Client: The target is TsaE, a tRNA threonylcarbamoyladenosine biosynthesis protein from Nonlabens: MEYTLDQIDEAAQYVLACAKADTLLFPAEMGTGKTTLIKAICKLAGVQDEITSPTFSLVNEYQASRNKIFHFDLYRIKSLDELHDIGVEDYLDSAHLKLVEWPEVLMPLLTRYQLIDMQIIDKNKRAVRVSDVVNR
The starting design is a 72-residue minibinder: GPTFREAYRYYWELAALAGRVRPSLRREAYKRLAEIANDLRDYSKLSPEERQRVVDKMIAFAAELRAFIAAQ

Structure prediction before any mutation:
Amino acid sequence: MEYTLDQIDEAAQYVLACAKADTLLFPAEMGTGKTTLIKAICKLAGVQDEITSPTFSLVNEYQASRNKIFHFDLYRIKSLDELHDIGVEDYLDSAHLKLVEWPEVLMPLLTRYQLIDMQIIDKNKRAVRVSDVVNR
Amino acid sequence: GPTFREAYRYYWELAALAGRVRPSLRREAYKRLAEIANDLRDYSKLSPEERQRVVDKMIAFAAELRAFIAAQ
Repeated sequence: MEYTLDQIDEAAQYVLACAKADTLLFPAEMGTGKTTLIKAICKLAGVQDEITSPTFSLVNEYQASRNKIFHFDLYRIKSLDELHDIGVEDYLDSAHLKLVEWPEVLMPLLTRYQLIDMQIIDKNKRAVRVSDVVNR
Repeated sequence: GPTFREAYRYYWELAALAGRVRPSLRREAYKRLAEIANDLRDYSKLSPEERQRVVDKMIAFAAELRAFIAAQ
């Protein structure tokens, strides 16, 4: 699906409609717009709290209409020991939706997830695709 | 040099291989994988030569992991 910034809600609807796993990974480079899309997904799911980047907290928990949403930004995480320090297993074991920026350090711990593959098409346009479910 | 999406395909394979080594080797494999993840964090800032070195590191590590799996 291609979208412009003013179509961000349509992109969020597309991602949620395609989501079958409760762990969604956003492996895009900086500047692709993954945080903006994640905020739109959270709002569409019924989060009413102010949605902020979890850069320092590493994970933010939001109450959505039906479930919680865990928003991870693992940009600053450099080792598995740091993931264990924040108790990542408790989040992974839950059925709540997990939205993960910079997922690479977390990936070896995951058994079921989908990739949210994002591309920059031009200055104002992005493309997003939701992968098939990865089972390991 | 290789794009982020091209490099990410190698990383995805590494993550799968690291899970297949016997448990006694898995902790060290995950530690090395995390070091490569750190290289990918700033991938857009890397020169084409630096990007190729990250990809070459992943290729070499994948070969090492496959050898460990085959010896099990």
Where do they meet?

Consultant: Every structure and binding outcome here is computed rather than measured. On binder helix 1, F4 lies against target P27, A28 and E29, while Y8 and Y11 cover target E104 and M107. Binder R5 forms a salt bridge with target D117, and binder W12 reaches target Y113, L115 and V134. On helix 2, Y30, L33 and A37 meet the target around L80, E104 and P108, while N38 and R41 hydrogen-bond to the backbone of the target's Y75 to K78 loop.

Client: Is A15V, on binder helix 1, favourable or unfavourable for binding?

Consultant: Favourable, by prediction. Alanine only grazes target M107 and R136, whereas valine rests against M107. Its extra methyl groups probably supply useful hydrophobic contact with the methionine. This variant becomes the reference, the best design so far, on which the next mutation is made.

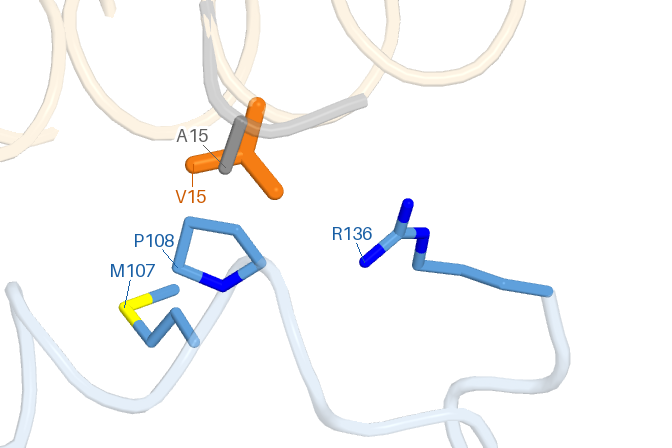
A15V is shown with the old side chain gray, the new one orange, and target M107, P108 and R136 blue. Only one of the repeated predictions is pictured each time, with dashes for its possible hydrogen bonds; the text follows the consensus of the predictions, so the two can differ.

Client: How does A37H, on helix 2, fare compared with the reference?

Consultant: It is predicted to fare far worse. The alanine sits against target E104 and V105. With histidine, no reliable binding arrangement emerges, so there are no new contacts to interpret. The ring may simply be too bulky for that spot. A37 stays.

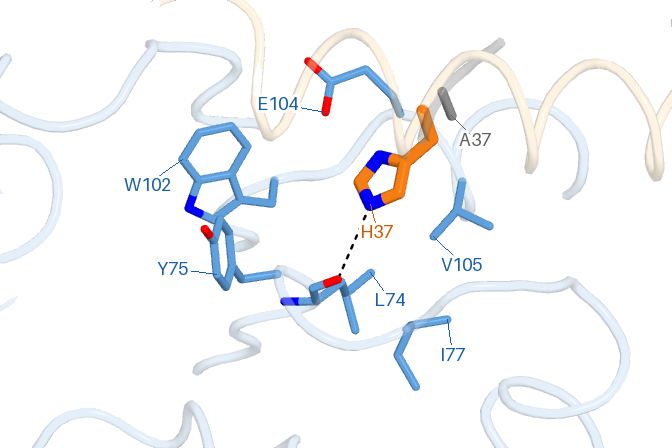
A37H is shown with target L74, Y75, I77, W102, E104 and V105.

Client: Does A34E, also on helix 2, improve or worsen binding?

Consultant: It improves predicted binding. Alanine hardly reaches target K78, S79 and V105. Glutamate extends to lie against target S79 and L80 and hydrogen-bonds to the L80 backbone, so length and a polar tip seem useful here. A34E joins A15V in the reference.

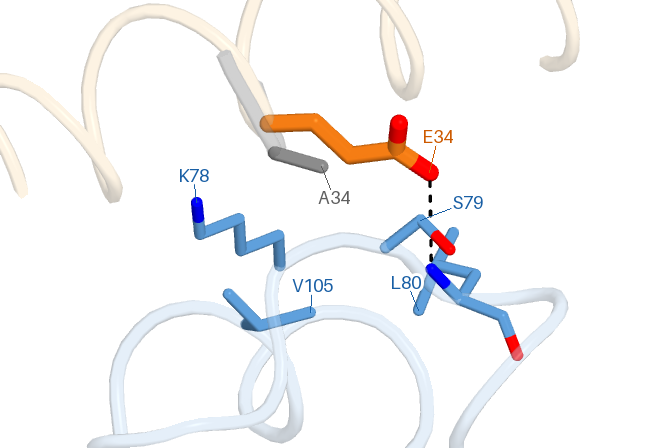
A34E appears with target K78, S79, L80 and V105.

Client: Is weaker binding predicted for D42E, further along helix 2?

Consultant: No, comparable binding is predicted. Aspartate just brushes target Y75, and glutamate, one carbon longer, hydrogen-bonds to it. That bond may do little more than replace one with water. The reference keeps D42.

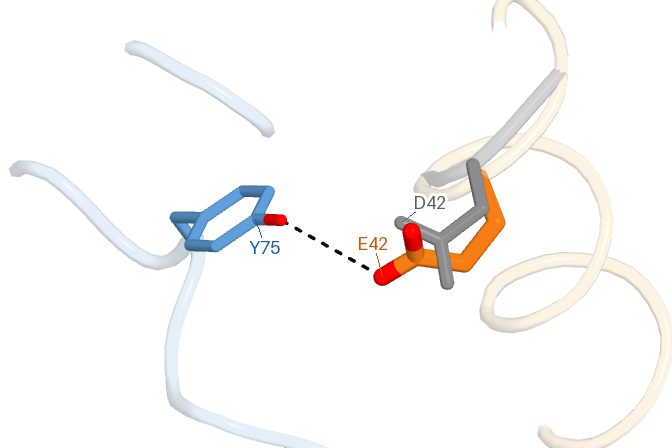
D42E is drawn with target Y75.

Client: What consequence does Y8F, on helix 1, have for binding?

Consultant: Predicted binding becomes much stronger. Tyrosine contacts target P27, E104 and M107, with a hydrogen bond to E104. Phenylalanine gives up the bond, keeps those neighbours and adds target L115. The likely reading is that this largely nonpolar patch suits a ring without a hydroxyl, which is costly to remove from water. Elsewhere, binder R41 loses its backbone bonds to target Y75 and I77 and sits near the similarly charged K78. Y8F is carried forward.

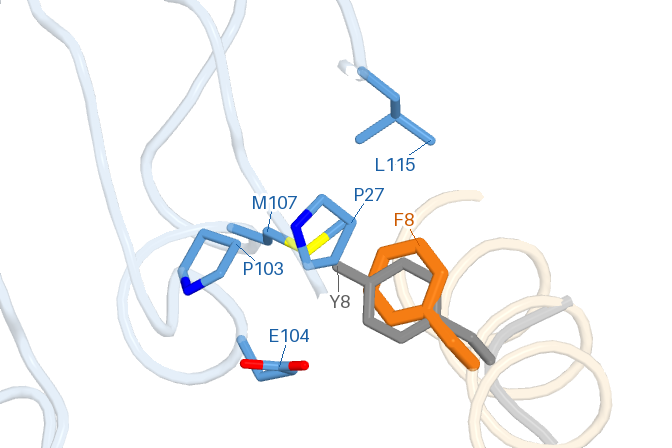
Y8F is shown with target P27, P103, E104, M107 and L115.

Client: Is L40F, on helix 2, favourable or unfavourable?

Consultant: Neither; it looks neutral in the prediction. Leucine skims target W102 and E104, while phenylalanine settles against E104. Binder R41 also recovers its bonds to the target loop and moves clear of the K78 charge. These changes bring no net benefit, and the contacts do not say why. L40 stays.

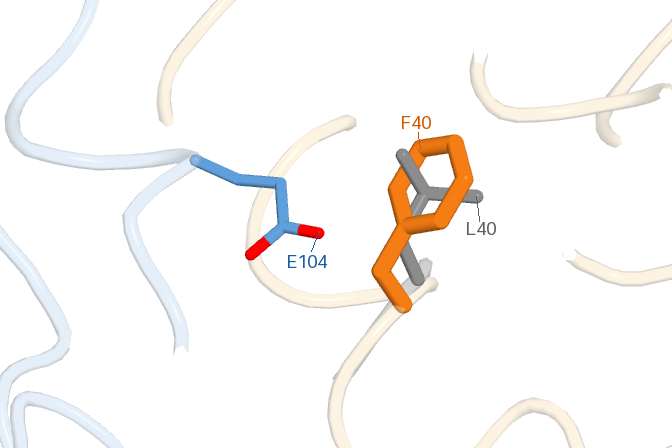
L40F appears with target E104.

Client: How does K45Q, on helix 2, fare in the next round?

Consultant: About equally in predicted binding. Lysine has only a glancing contact with target Y75, and glutamine makes no lasting contact at all, so there seems to be little to lose. The reference is unchanged.

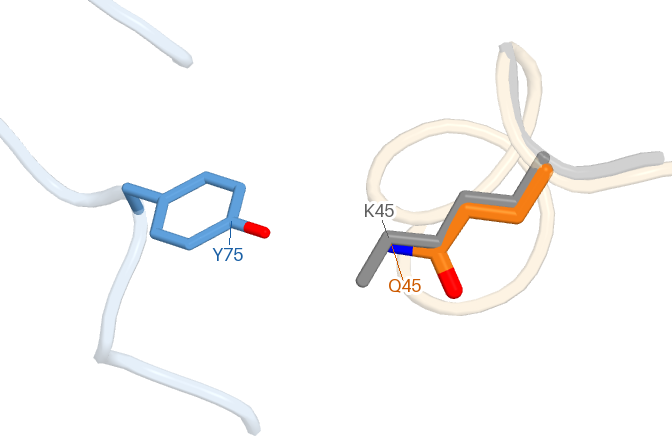
K45Q is drawn with target Y75.

Client: Does K45L improve or worsen binding?

Consultant: Neither; the computed effect looks neutral. Leucine also lets go of the faint contact with target Y75 and finds no other partner. With charged, polar and hydrophobic side chains faring alike, this position appears peripheral. K45 stays.

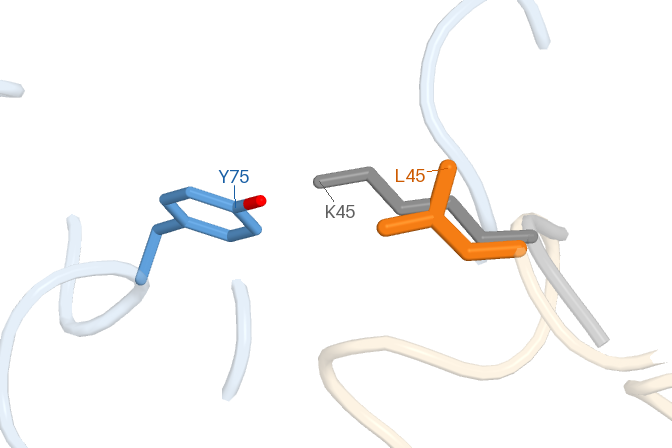
K45L is shown with target Y75.

Client: Would one expect N38L, on helix 2, to bind less well than the reference?

Consultant: No, similar binding is expected. Asparagine leans on target K78 and hydrogen-bonds to its backbone; leucine keeps the packing but cannot make the bond. Meanwhile binder R41 leaves K78 and bonds to the backbone of target L74, Y75 and I77. That may compensate, or the asparagine's bond may be worth little. N38 is retained.

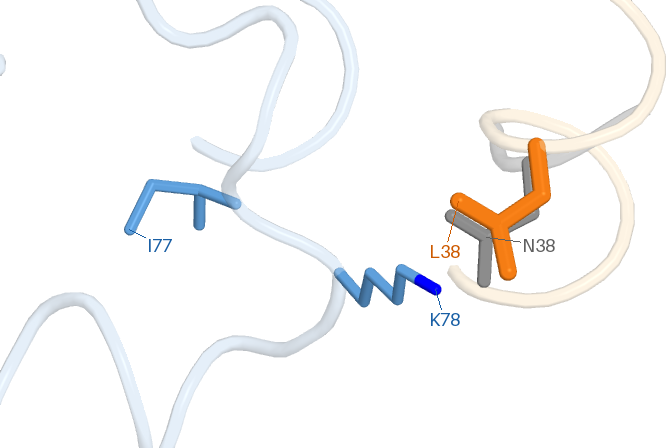
N38L appears with target I77 and K78.

Client: What does F4Q, on helix 1, do to binding?

Consultant: Modelled binding becomes much weaker. Phenylalanine spans target P27, A28 and E29, but glutamine holds only E29. Binder F8 also loses target E104, M107 and L115. Binder W12 gains target P27 and R41 regains its loop bonds, without rescuing the result. The F4 ring may both cover its own loop and help seat F8, and it stays.

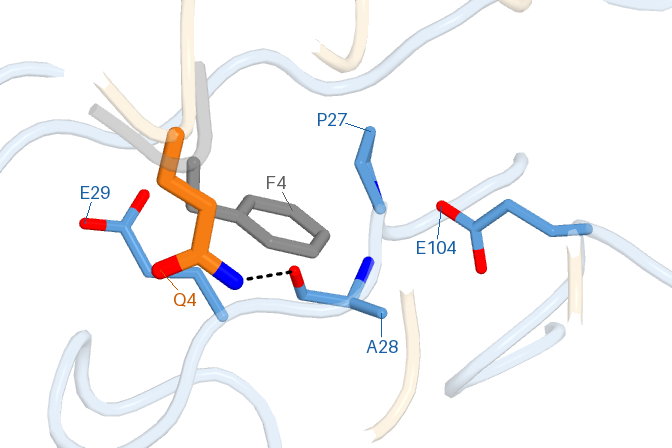
F4Q is drawn with target P27, A28, E29 and E104.

Client: Back on helix 2, is E34Q favourable or unfavourable?

Consultant: Neither; it is predicted to be neutral. Glutamine preserves the contact with target S79 and the bond to the L80 backbone, and also touches target K78. This suggests that glutamate's advantage over alanine comes from reach and hydrogen bonding, with no need for a negative charge. The reference keeps E34.

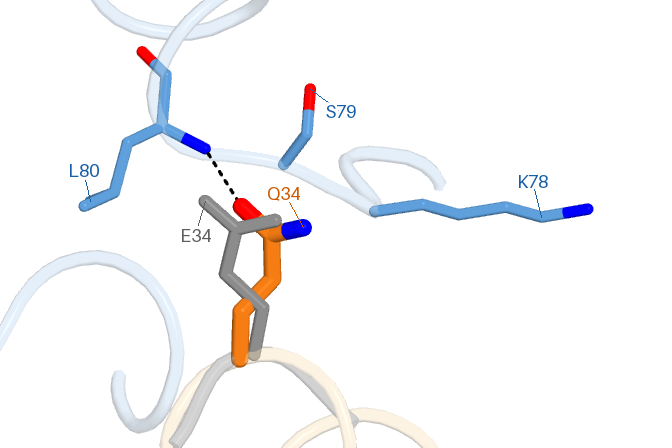
E34Q is shown with target K78, S79 and L80.

Client: How does F4L fare against the reference?

Consultant: Far worse, according to the prediction. Leucine keeps target E29 but loses P27 and A28. Binder F8 gives up target M107 and L115 while gaining A28, and binder W12 gains target P27 but loses its bond to Y113. Hydrophobicity alone seems insufficient at position 4; the broad, flat ring probably matters. The mutation is dropped.

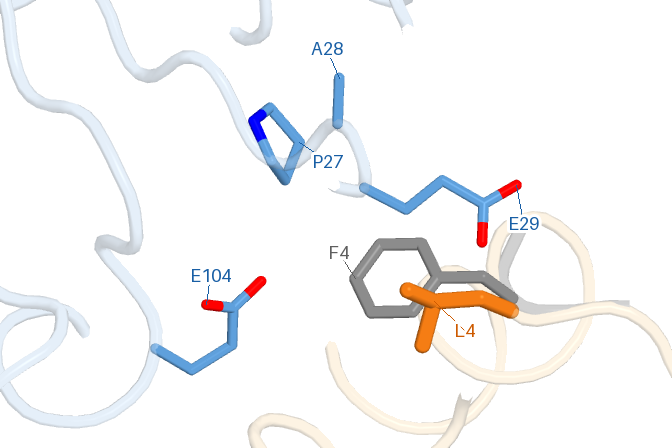
F4L appears with target P27, A28, E29 and E104.

Client: Does R41I, on helix 2, improve or worsen binding?

Consultant: It greatly worsens predicted binding. Arginine lies along target Y75 and K78, despite sharing the lysine's charge. With isoleucine the binder docks differently: residue 41 meets target Y14 and C18, and its backbone bonds to target Q13. A long side chain with a polar end may help hold the original site, though the changed placement obscures the cause. R41 stays.

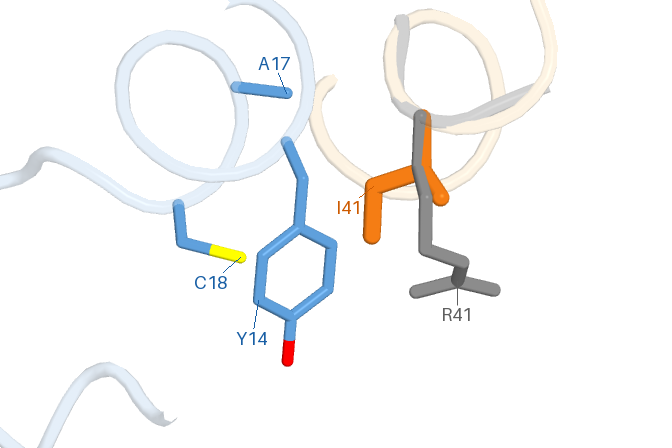
R41I is shown with target Y14, A17 and C18, with the old binder overlaid on the new pose.

Client: Is weaker binding predicted with F4N?

Consultant: Yes, much weaker binding is predicted. Asparagine retains only target E29, giving up P27 and A28. Binder F8 again loses target M107 and L115, and binder W12 loses its bond to target Y113. New hydrogen bonds from binder R41 and D42 do not make up the difference. This too points to a need for the ring, so F4 remains.

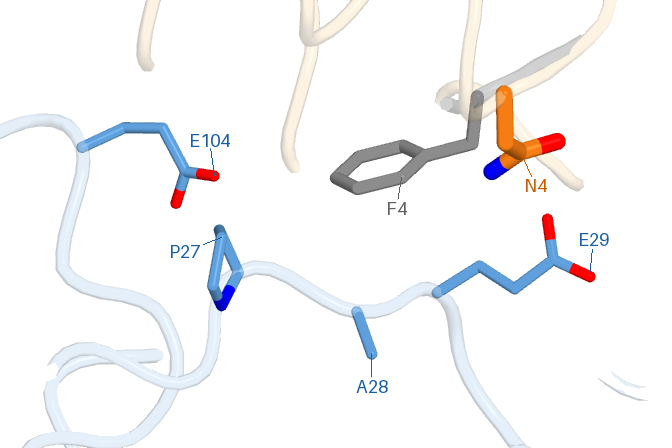
F4N is drawn with target P27, A28, E29 and E104.

Client: What consequence does F8V, on helix 1, have?

Consultant: Binding is predicted to weaken. Phenylalanine reaches target P27, E104, M107 and L115, whereas valine touches only E104 and is probably too small to fill the space. Binder W12 also loses its bond to target Y113 and its contact with V134. Gains elsewhere, including a salt bridge from binder R9 to target D117, fall short of compensating. F8 stays.

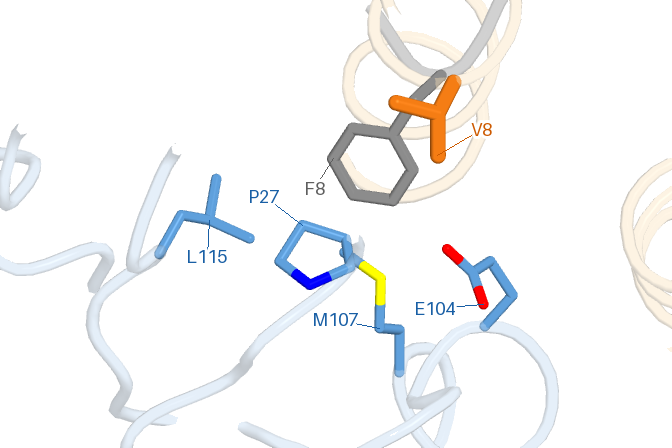
F8V appears with target P27, E104, M107 and L115.

Client: And is F8W favourable or unfavourable?

Consultant: Unfavourable for predicted binding. Tryptophan touches the same target residues as phenylalanine and adds a hydrogen bond to E104, so the contacts alone do not explain the loss. Like tyrosine, it is larger and carries a polar group, and either feature may fit this patch less well. The reference keeps F8.

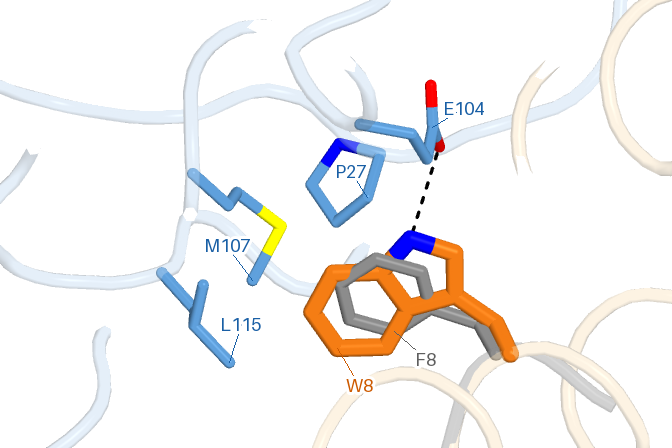
F8W is shown with target P27, E104, M107 and L115.

Client: Which design is best overall?

Consultant: A15V+A34E+Y8F, which has a confidently modelled interface and is predicted to bind far better than the start: GPTFREAFRYYWELVALAGRVRPSLRREAYKRLEEIANDLRDYSKLSPEERQRVVDKMIAFAAELRAFIAAQ

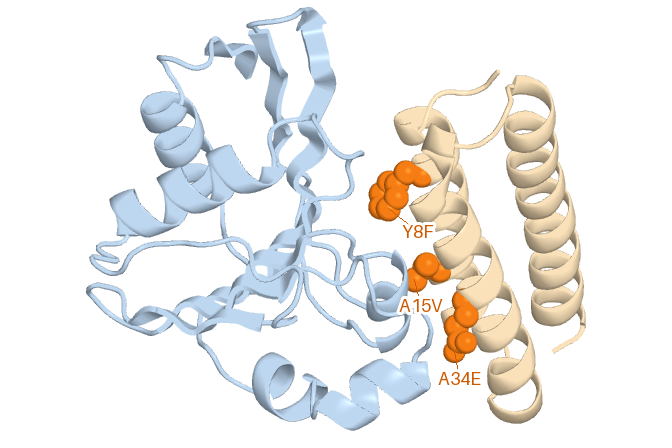
The whole final complex is shown with the target pale blue, the binder pale orange, and the side chains of A15V+A34E+Y8F as orange spheres.

Client: What does this target want from a binder?

Consultant: On helix 1, the predictions favour phenylalanine at position 4, over target P27 to E29, and at position 8, among target P27, E104, M107 and L115. They prefer valine to alanine at 15, beside target M107. Binder R5, Y11 and W12 complete that face, and Y30 and L33 cover target P108 from helix 2, although no round tests these five.

On helix 2, they favour a long hydrogen-bonding residue at 34, either glutamate or glutamine, to reach the target L80 backbone, along with a small alanine at 37 and arginine at 41. The mutations tried at 38, 40, 42 and 45 make little difference.

They argue against replacing the ring at 4 with smaller side chains, against valine, tyrosine or tryptophan at 8, and against histidine at 37 or isoleucine at 41. An added hydrogen bond is no guarantee of better predicted binding: around target P27 and M107, a well-fitted nonpolar ring appears to count for more.